# A nanobody at the helices of a fungal endoribonuclease L-PSP

The starting design is a 116-residue nanobody that rests its CDR2 against a helical face of endoribonuclease L-PSP from Agaricomycetes, with CDR1, CDR3 and some framework residues touching around it.

Target sequence: MASVQKINSDENPKHTHILSHATKVPGLIFLSGQTPVGQDGKVVAGGIKEHTAQCITNLGNVLKAAGSSWENVVKVNVYLKNMDDFGSMNEVYEKLLPAPKPARTCIQAAKLPNDVDVEIEAIAAY

Starting design: EVQLVESGGGLVQAGGSLGLSCSASGLINSIIYMGWYRQAPGKQREFVARIYVIGITIYADTVKGRFTISRDNAKNTVYLQMNSLKPEDTAVYYCSSKNITFPEYWGQGTLVTVSS

Predicted structure:
């Protein structure tokens, strides 16, 4: 029978009633989208640059808990409240993720949870 | 590997100020961010502040407006300026760093005691 692990990081706020931070199957890890919340569950202060950095940090915490890392991410989806933030988001994304970059899609969403300006999700190998 | 050395802890009266520093040495080229956490007796270690190598700073709500994190990239040293200190800020303060992949590294900690 195929193994499915449900993974949560103690470094991120948990919502285990409705999701796990990641699910791990042989070969692949599927990470829930991360909004720019800090350890206390509140959106960190600042604009899109601070929020992008926090989303990337939150995904990194989950990757670590799942036994992987940003180097092993194969796909990223970025959801923006406003596509006008694309340049500023990319500035942070480019500098914080290791090269070579994973495959990526970025779209503007009609509305994100808690009306945040960015949410990022990932799929990783291991 | 990265070694982190904190300094600047001590005893200070409520309302006062104190500056902490953390020097990084070793394989420092891959550090993405450095930061401060603190742990009061009997409590879990909690996030205080973080500074990314690209200059972005993030603060815990409990210290925002009172604490300032900064970095001297040439010296690979991170500073935490703590103003308007409260007894609730009493804790061992730990410096940490995270590389692009891992592992993350921690200093030994420096005690800050805020007396009323």
């Amino acid at each position: 029978m195929a193994s499915v692990q449900k993974i949560n990081s103690d470094e991120n706020p948990k919502h285990t009633h409705i999701l796990s931070h990641a699910t791990k199957v042989p070969g692949l890890i599927f990470l829930s989208g991360q909004t720019p919340v800090g350890q206390d569950g509140k959106v960190v202060a600042g604009g899109i640059k601070e929020h992008t950095a926090q989303c990337i940090t939150n995904l990194g915490n989950v990757l670590k808990a799942a036994g992987s890392s940003w180097e092993n991410v194969v796909k990223v989806n970025v959801y923006l409240k406003n596509m006008d933030d694309f340049g500023s988001m990319n500035e942070v994304y480019e500098k914080l993720l290791p090269a070579p970059k994973p495959a990526r899609t970025c779209i503007q969403a009609a509305k994100l949870p808690n009306d945040v300006d960015v949410e990022i999700e990932a799929i990783a190998a291991y | 590997e990265v070694q982190l050395v904190e300094s600047g802890g001590g005893l200070v009266q409520a309302g006062g100020s104190l500056g902490l520093s953390c020097s990084a040495s070793g394989l420092i080229n891959s550090i993405i961010y450095m930061g401060w956490y603190r742990q009061a007796p009997g409590k879990q270690r909690e996030f205080v502040a973080r500074i990314y190598v690209i200059g972005i700073t993030i603060y815990a709500d409990t210290v925002k407006g009172r604490f300032t994190i900064s970095r001297d990239n040439a010296k690979n040293t991170v500073y935490l300026q703590m103003n308007s200190l409260k007894p609730e800020d009493t804790a061992v303060y730990y410096c940490s760093s995270k590389n692009i992949t891992f592992p993350e590294y921690w200093g030994q900690g420096t005690l800050v005691t805020v007396s009323s």

All structures and outcomes here come from computational prediction, not measurement. Residues are numbered sequentially along each chain, without antibody-specific numbering. Every change is to the nanobody, and each round is compared with the parent, the best design so far.

## Contacts across the three loops

Problem 1. Binder Tyr52 packs against target Ala53 and Leu96 and hydrogen-bonds to Thr57 and the Ala53 backbone. Binder Phe102 has no steady contact. Is it correct that p.Tyr52Gln with p.Phe102Tyr outperforms the parent in predicted binding?

Solution. Incorrect; it falls far short, with no reliable pose. Glutamine can hydrogen-bond but lacks the ring, a plausible cause, though the two changes are not separated.

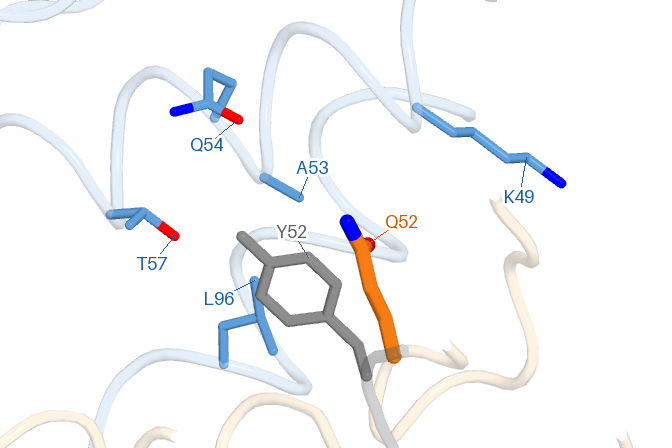
The p.Tyr52Gln change near target Ala53, Thr57 and Leu96, with the old side chain gray, the new one orange and target residues blue. Dashes in these pictures mark polar contacts in a single prediction; some don't hold up in repeat predictions, and the text doesn't count them.

Problem 2. Binder Ile58 lies against target Val44 and Gln54, and binder Lys98 sits near the like-charged target Lys64. Do p.Ile58Tyr and p.Lys98Gly impair predicted binding?

Solution. Yes, severely, and the placement becomes uncertain. Tyrosine may be too bulky here, or glycine may loosen CDR3.

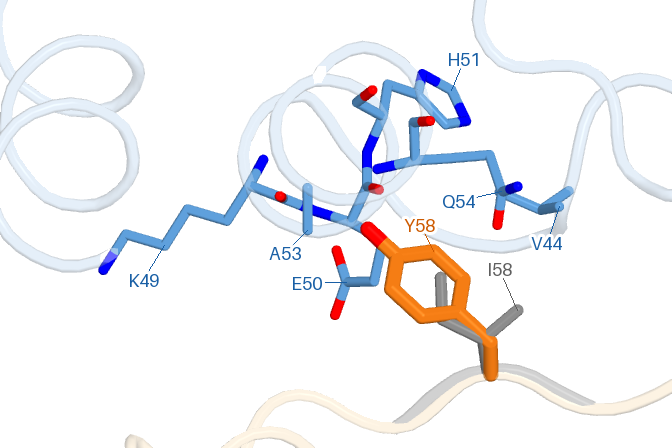
The p.Ile58Tyr change, overlaid on the parent's pose near target Val44 and Gln54.

Problem 3. Binder Ile32 grazes target Leu96, binder Ile100 packs against target Pro98, and binder Gly55 and Phe102 have no steady partners. Classify the predicted effect of p.Ile32Met, p.Gly55Asp, p.Ile100Phe and p.Phe102Met on binding.

Solution. Increased, and all four enter the parent. Binder Met32 and Phe100 both pack against target Leu96. Binder Met102 brushes target Lys64 and Ser68, while Asp55 finds no partner. Better burial of the leucine may explain the gain, but no single change can be credited.

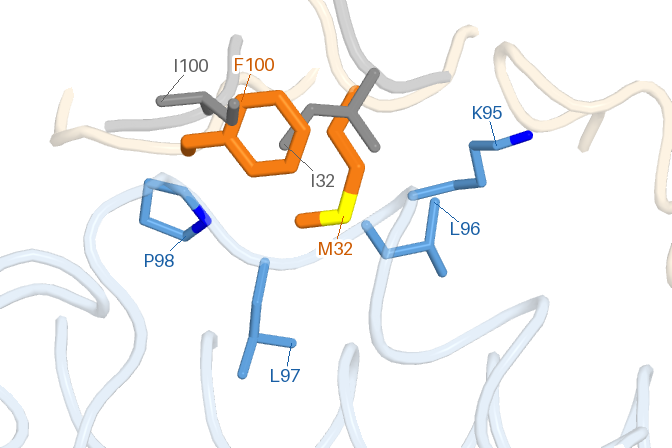
The p.Ile100Phe and p.Ile32Met changes near target Leu96 and Pro98.

Problem 4. Binder Ile28 has no steady contact, while binder Ile56 packs against target Lys49, Glu50, Ala53 and Val92. Is it correct that p.Ile28Thr with p.Ile56Val is predicted to beat the parent?

Solution. Incorrect; it is about on par, and the parent stays. Thr28 makes no steady contact either. The shorter Val56 keeps only target Lys49 and Glu50, and binder Ile54 loses target Leu96, apparently at little net cost.

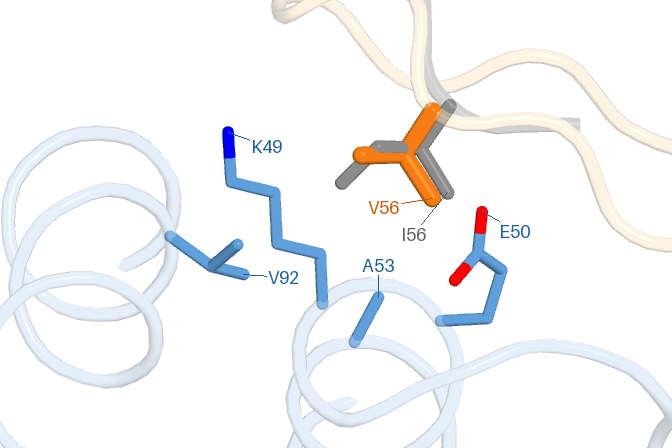
The p.Ile56Val change near target Lys49, Glu50, Ala53 and Val92.

Problem 5. Binder Tyr33 rests on target Thr57, and binder Met102 brushes target Lys64 and Ser68. Do p.Tyr33Asp and p.Met102Tyr impair modelled binding?

Solution. Yes, it is impaired. Asp33 only grazes target Leu96, Tyr102 has no steady contact, and binder Ile58 leaves target Gln54. Trading a packing ring for a small charged group may contribute.

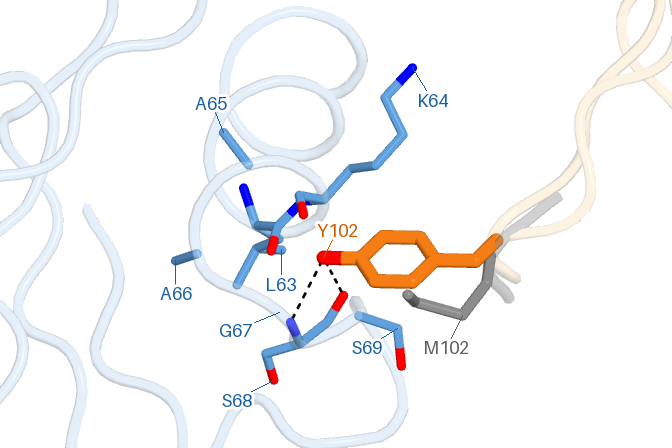
The p.Met102Tyr change near target Lys64 and Ser68.

## The hydrogen bonds of CDR2

Problem 6. Binder Arg50 hydrogen-bonds to target Gln54, while binder Tyr52 engages target Ala53, Thr57 and Leu96. Classify the predicted effect of p.Arg50Phe with p.Tyr52Trp on binding.

Solution. Greatly decreased, with no dependable pose. Phenylalanine cannot replace arginine's hydrogen bond, and tryptophan may not fit the tyrosine's space.

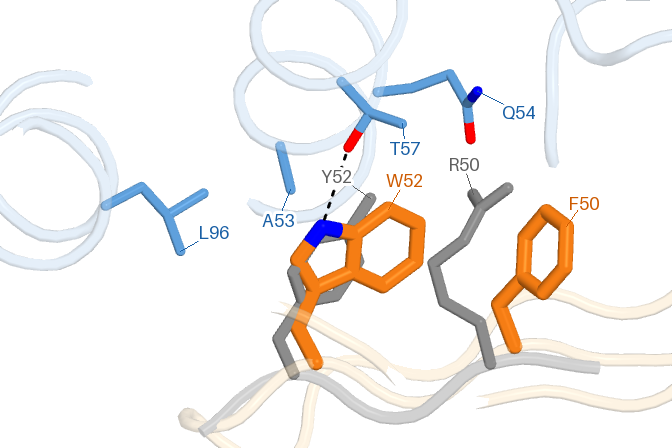
The p.Tyr52Trp and p.Arg50Phe changes near target Ala53, Gln54, Thr57 and Leu96.

Problem 7. Take the same two binder residues, with the same contacts. Is it correct that p.Arg50Asn with p.Tyr52Phe outperforms the parent in predicted binding?

Solution. Incorrect; it underperforms. Phe52 still packs against target Ala53 and Leu96 but has no hydroxyl for hydrogen bonding, and the short Asn50 has no steady partner. Binder Lys98 also loses a hydrogen bond to target Asn61. Packing alone seems insufficient here.

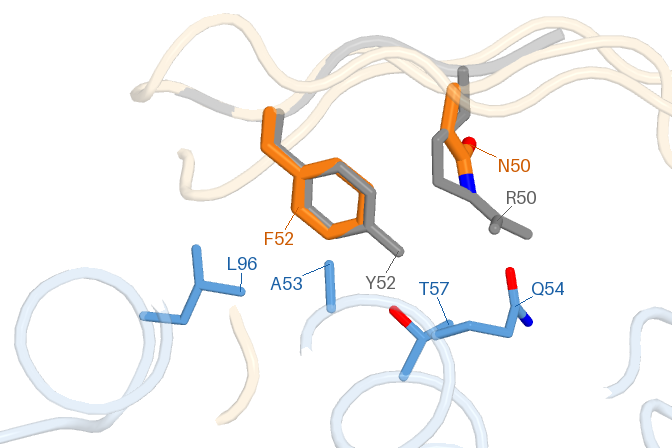
The p.Tyr52Phe and p.Arg50Asn changes near target Ala53, Gln54, Thr57 and Leu96.

## Charge and shape at the rim and centre

Problem 8. Neither binder Ile28 nor Pro103 touches the target steadily. Do p.Ile28Thr and p.Pro103Asp impair predicted binding?

Solution. No, they improve it, and both join the parent. Asp103 forms a salt bridge with target Lys64. Binder Lys98 pairs with target Glu11, binder Met102 reaches target Thr57, and binder Ile58 shifts from target Gln54 to Glu50. Binder Asp61 leaves target Asp40 and Lys42. Asp103 is the likelier cause, since Thr28 still lacks contacts and was part of the neutral round 4.

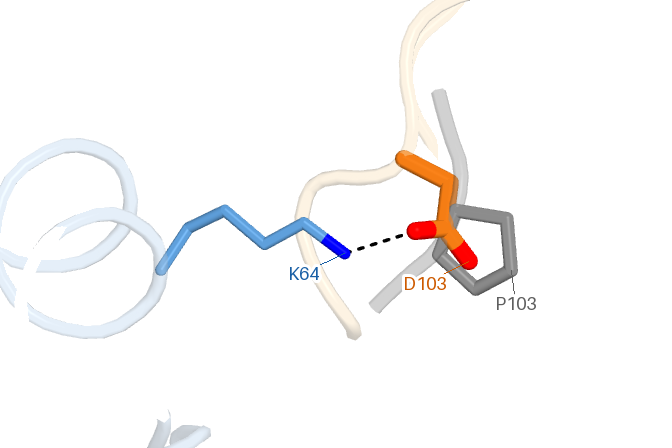
The p.Pro103Asp change beside target Lys64.

Problem 9. Binder Arg50 bonds to target Gln54, and binder Ile54 nestles against target Val92, Lys95 and Leu96. Classify the predicted effect of p.Arg50Gly with p.Ile54Leu on binding.

Solution. Sharply decreased, and the model cannot place the nanobody with confidence. Glycine removes the bonding side chain, while leucine branches differently from isoleucine. Either could matter.

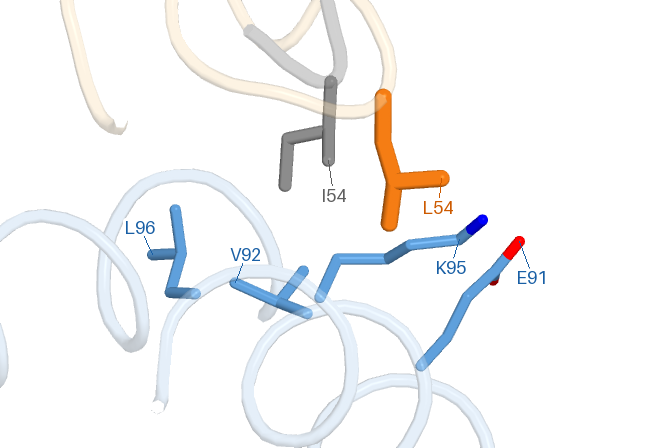
The p.Ile54Leu change near target Val92, Lys95 and Leu96.

Problem 10. Binder Tyr52 engages target Ala53, Thr57 and Leu96, and binder Ile56 covers target Lys49, Glu50 and Val92. The binder's own Thr57 grazes target Glu50, and its Phe100 lies on target Leu96. Is it correct that p.Tyr52Pro, p.Ile56Asp, p.Thr57Asp and p.Phe100Gln together outperform the parent in predicted binding?

Solution. Incorrect; they do far worse, leaving no trustworthy pose. Two rings disappear and two negative charges arrive near target Glu50, so several causes are plausible.

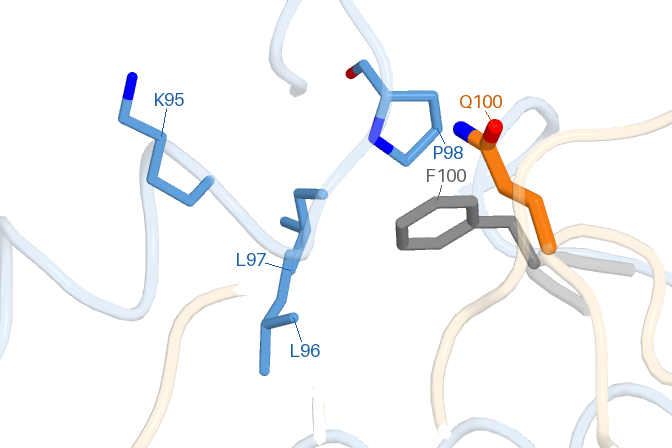
The p.Phe100Gln change, overlaid on the parent's pose near target Leu96 and Pro98.

Problem 11. Binder Ile56 packs against target Lys49, Glu50 and Val92, and binder Asp103 pairs with target Lys64. Do p.Ile56Arg and p.Asp103Ser impair modelled binding?

Solution. Yes, heavily, and no convincing pose emerges. Serine cannot keep the salt bridge, and arginine may crowd the site or be repelled by target Lys49.

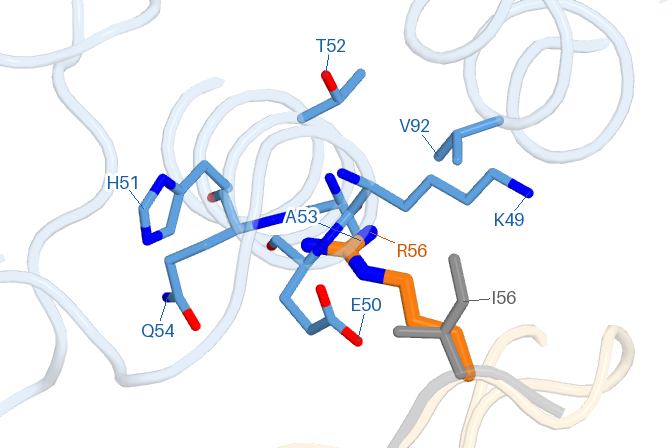
The p.Ile56Arg change, overlaid on the parent's pose near target Lys49, Glu50 and Val92.

## The nonpolar patches

Problem 12. Binder Ile54 contacts target Val92, Lys95 and Leu96, and binder Phe100 shares that leucine. Classify the predicted effect of p.Ile54Trp with p.Phe100Val on binding.

Solution. Decreased. Trp54 keeps target Lys95 and Leu96 but misses Val92, and Val100 only skims target Trp70, Glu71 and Leu96. Binder Met102 also leaves target Thr57. One replacement may be too large and the other too small.

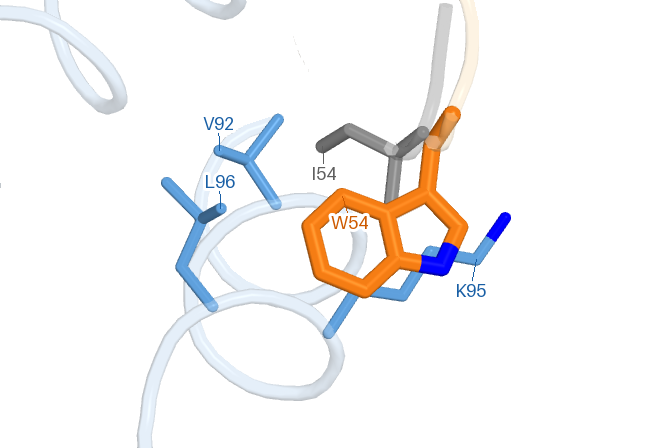
The p.Ile54Trp change near target Val92, Lys95 and Leu96.

Problem 13. Binder Tyr33 now only grazes target Thr57, while binder Ile56 covers target Lys49, Glu50 and Val92. Is it correct that p.Tyr33Ser with p.Ile56Leu is predicted to beat the parent?

Solution. Incorrect; it underperforms. Ser33 has no steady contact, Leu56 loses target Val92, and binder Met102 loses target Thr57 and Asn61. Valine also gives up Val92 in the neutral round 4, so the loosened CDR3 seems a better explanation.

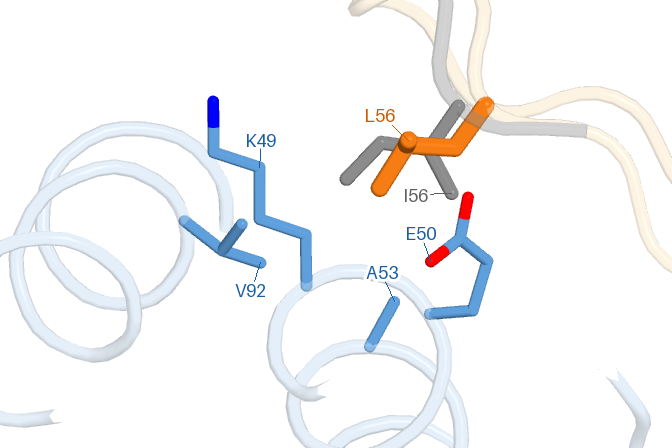
The p.Ile56Leu change near target Lys49, Glu50 and Val92.

Problem 14. Binder Tyr52 hydrogen-bonds to target Thr57 and packs against Ala53 and Leu96, and binder Ile56 sits as before. Do p.Tyr52Phe and p.Ile56Leu impair predicted binding?

Solution. Yes, greatly. Both new residues keep their packing partners, but the hydrogen bond is gone, and binder Met102 again loses target Thr57 and Asn61. The missing hydroxyl probably contributes, although the contacts do not fully explain so large a drop.

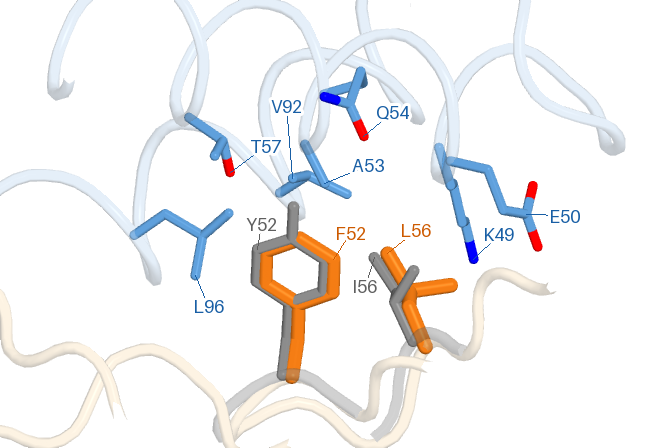
The p.Ile56Leu and p.Tyr52Phe changes near target Lys49, Glu50, Ala53, Thr57, Val92 and Leu96.

Problem 15. Binder Ile56 touches target Lys49, Glu50 and Val92, and binder Met102 lies along target Thr57, Gly60, Asn61 and Lys64. Classify the predicted effect of p.Ile56Val with p.Met102Phe on binding.

Solution. Increased, and both pass into the parent. Val56 gives up target Val92, while Phe102 keeps all of methionine's partners and adds target Trp70. Given round 4, the ring is the likelier source, perhaps because target Gly60 leaves it room against the helix. Phe102 has no steady contact in the starting design, so its value seems to depend on the intervening changes.

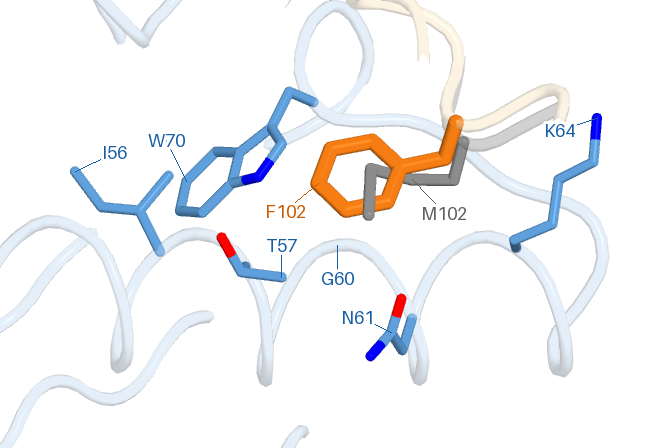
The p.Met102Phe change near target Thr57, Gly60, Asn61, Lys64 and Trp70.

Problem 16. Binder Arg50 still bonds to target Gln54, and binder Ile54 still meets target Val92, Lys95 and Leu96. Is it correct that p.Arg50Gln with p.Ile54Leu outperforms the parent in predicted binding?

Solution. Incorrect; it does far worse, with no reliable placement. Glutamine is polar but shorter than arginine and uncharged. As in round 9, its effect cannot be separated from that of Leu54.

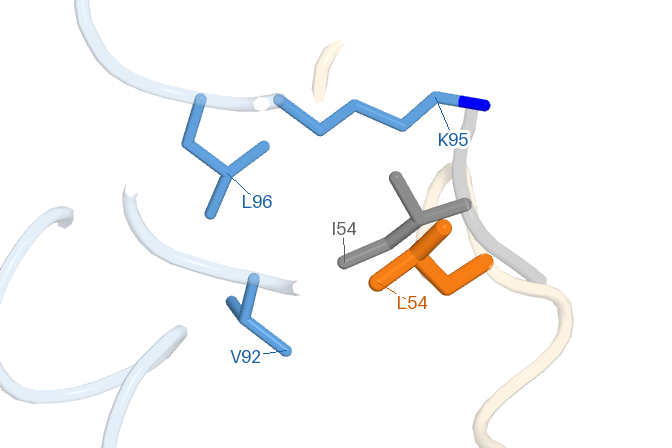
The p.Ile54Leu change beside target Val92, Lys95 and Leu96.

## What the target wants

The best design comes from round 15. It has a confidently modelled interface and far better predicted binding than the start. It carries p.Ile28Thr, p.Ile32Met, p.Gly55Asp, p.Ile56Val, p.Ile100Phe and p.Pro103Asp, with position 102 back to phenylalanine.

Final design: EVQLVESGGGLVQAGGSLGLSCSASGLTNSIMYMGWYRQAPGKQREFVARIYVIDVTIYADTVKGRFTISRDNAKNTVYLQMNSLKPEDTAVYYCSSKNFTFDEYWGQGTLVTVSS

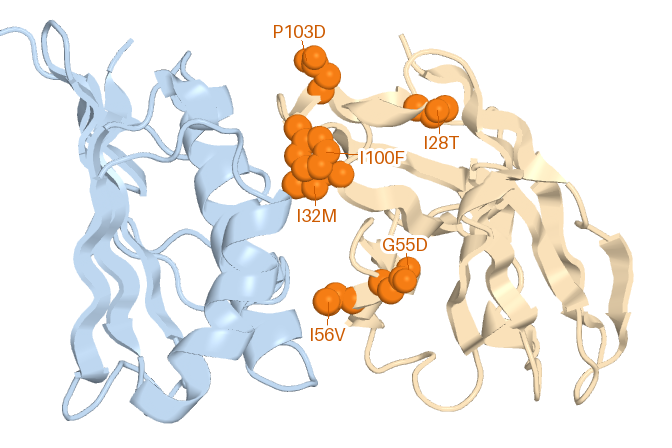
The whole final complex, with the target pale blue, the binder pale orange and the side chains that differ from the start as orange spheres.

In CDR2, the predictions favor Arg50 reaching target Gln54, and Tyr52 offering both a ring to target Ala53 and Leu96 and a hydroxyl to target Thr57. They favor compact, beta-branched nonpolar residues nearby: Ile54 on target Val92, Lys95 and Leu96, valine or isoleucine at 56 on target Lys49 and Glu50, and Ile58 on target Val44 and Gln54.

In CDR3, they favor Phe100 on target Leu96 and Phe102 between target Thr57 and Trp70. Complementary charges flank these rings, with binder Lys98 facing target Glu11 and binder Asp103 facing target Lys64.

Changes are always tested in groups, so individual blame remains an inference. Even so, the predictions argue against replacing binder Arg50, Tyr52 or Ile54, shrinking Tyr33 or Phe100, putting leucine or a charge at 56, and removing the charges at 98 and 103.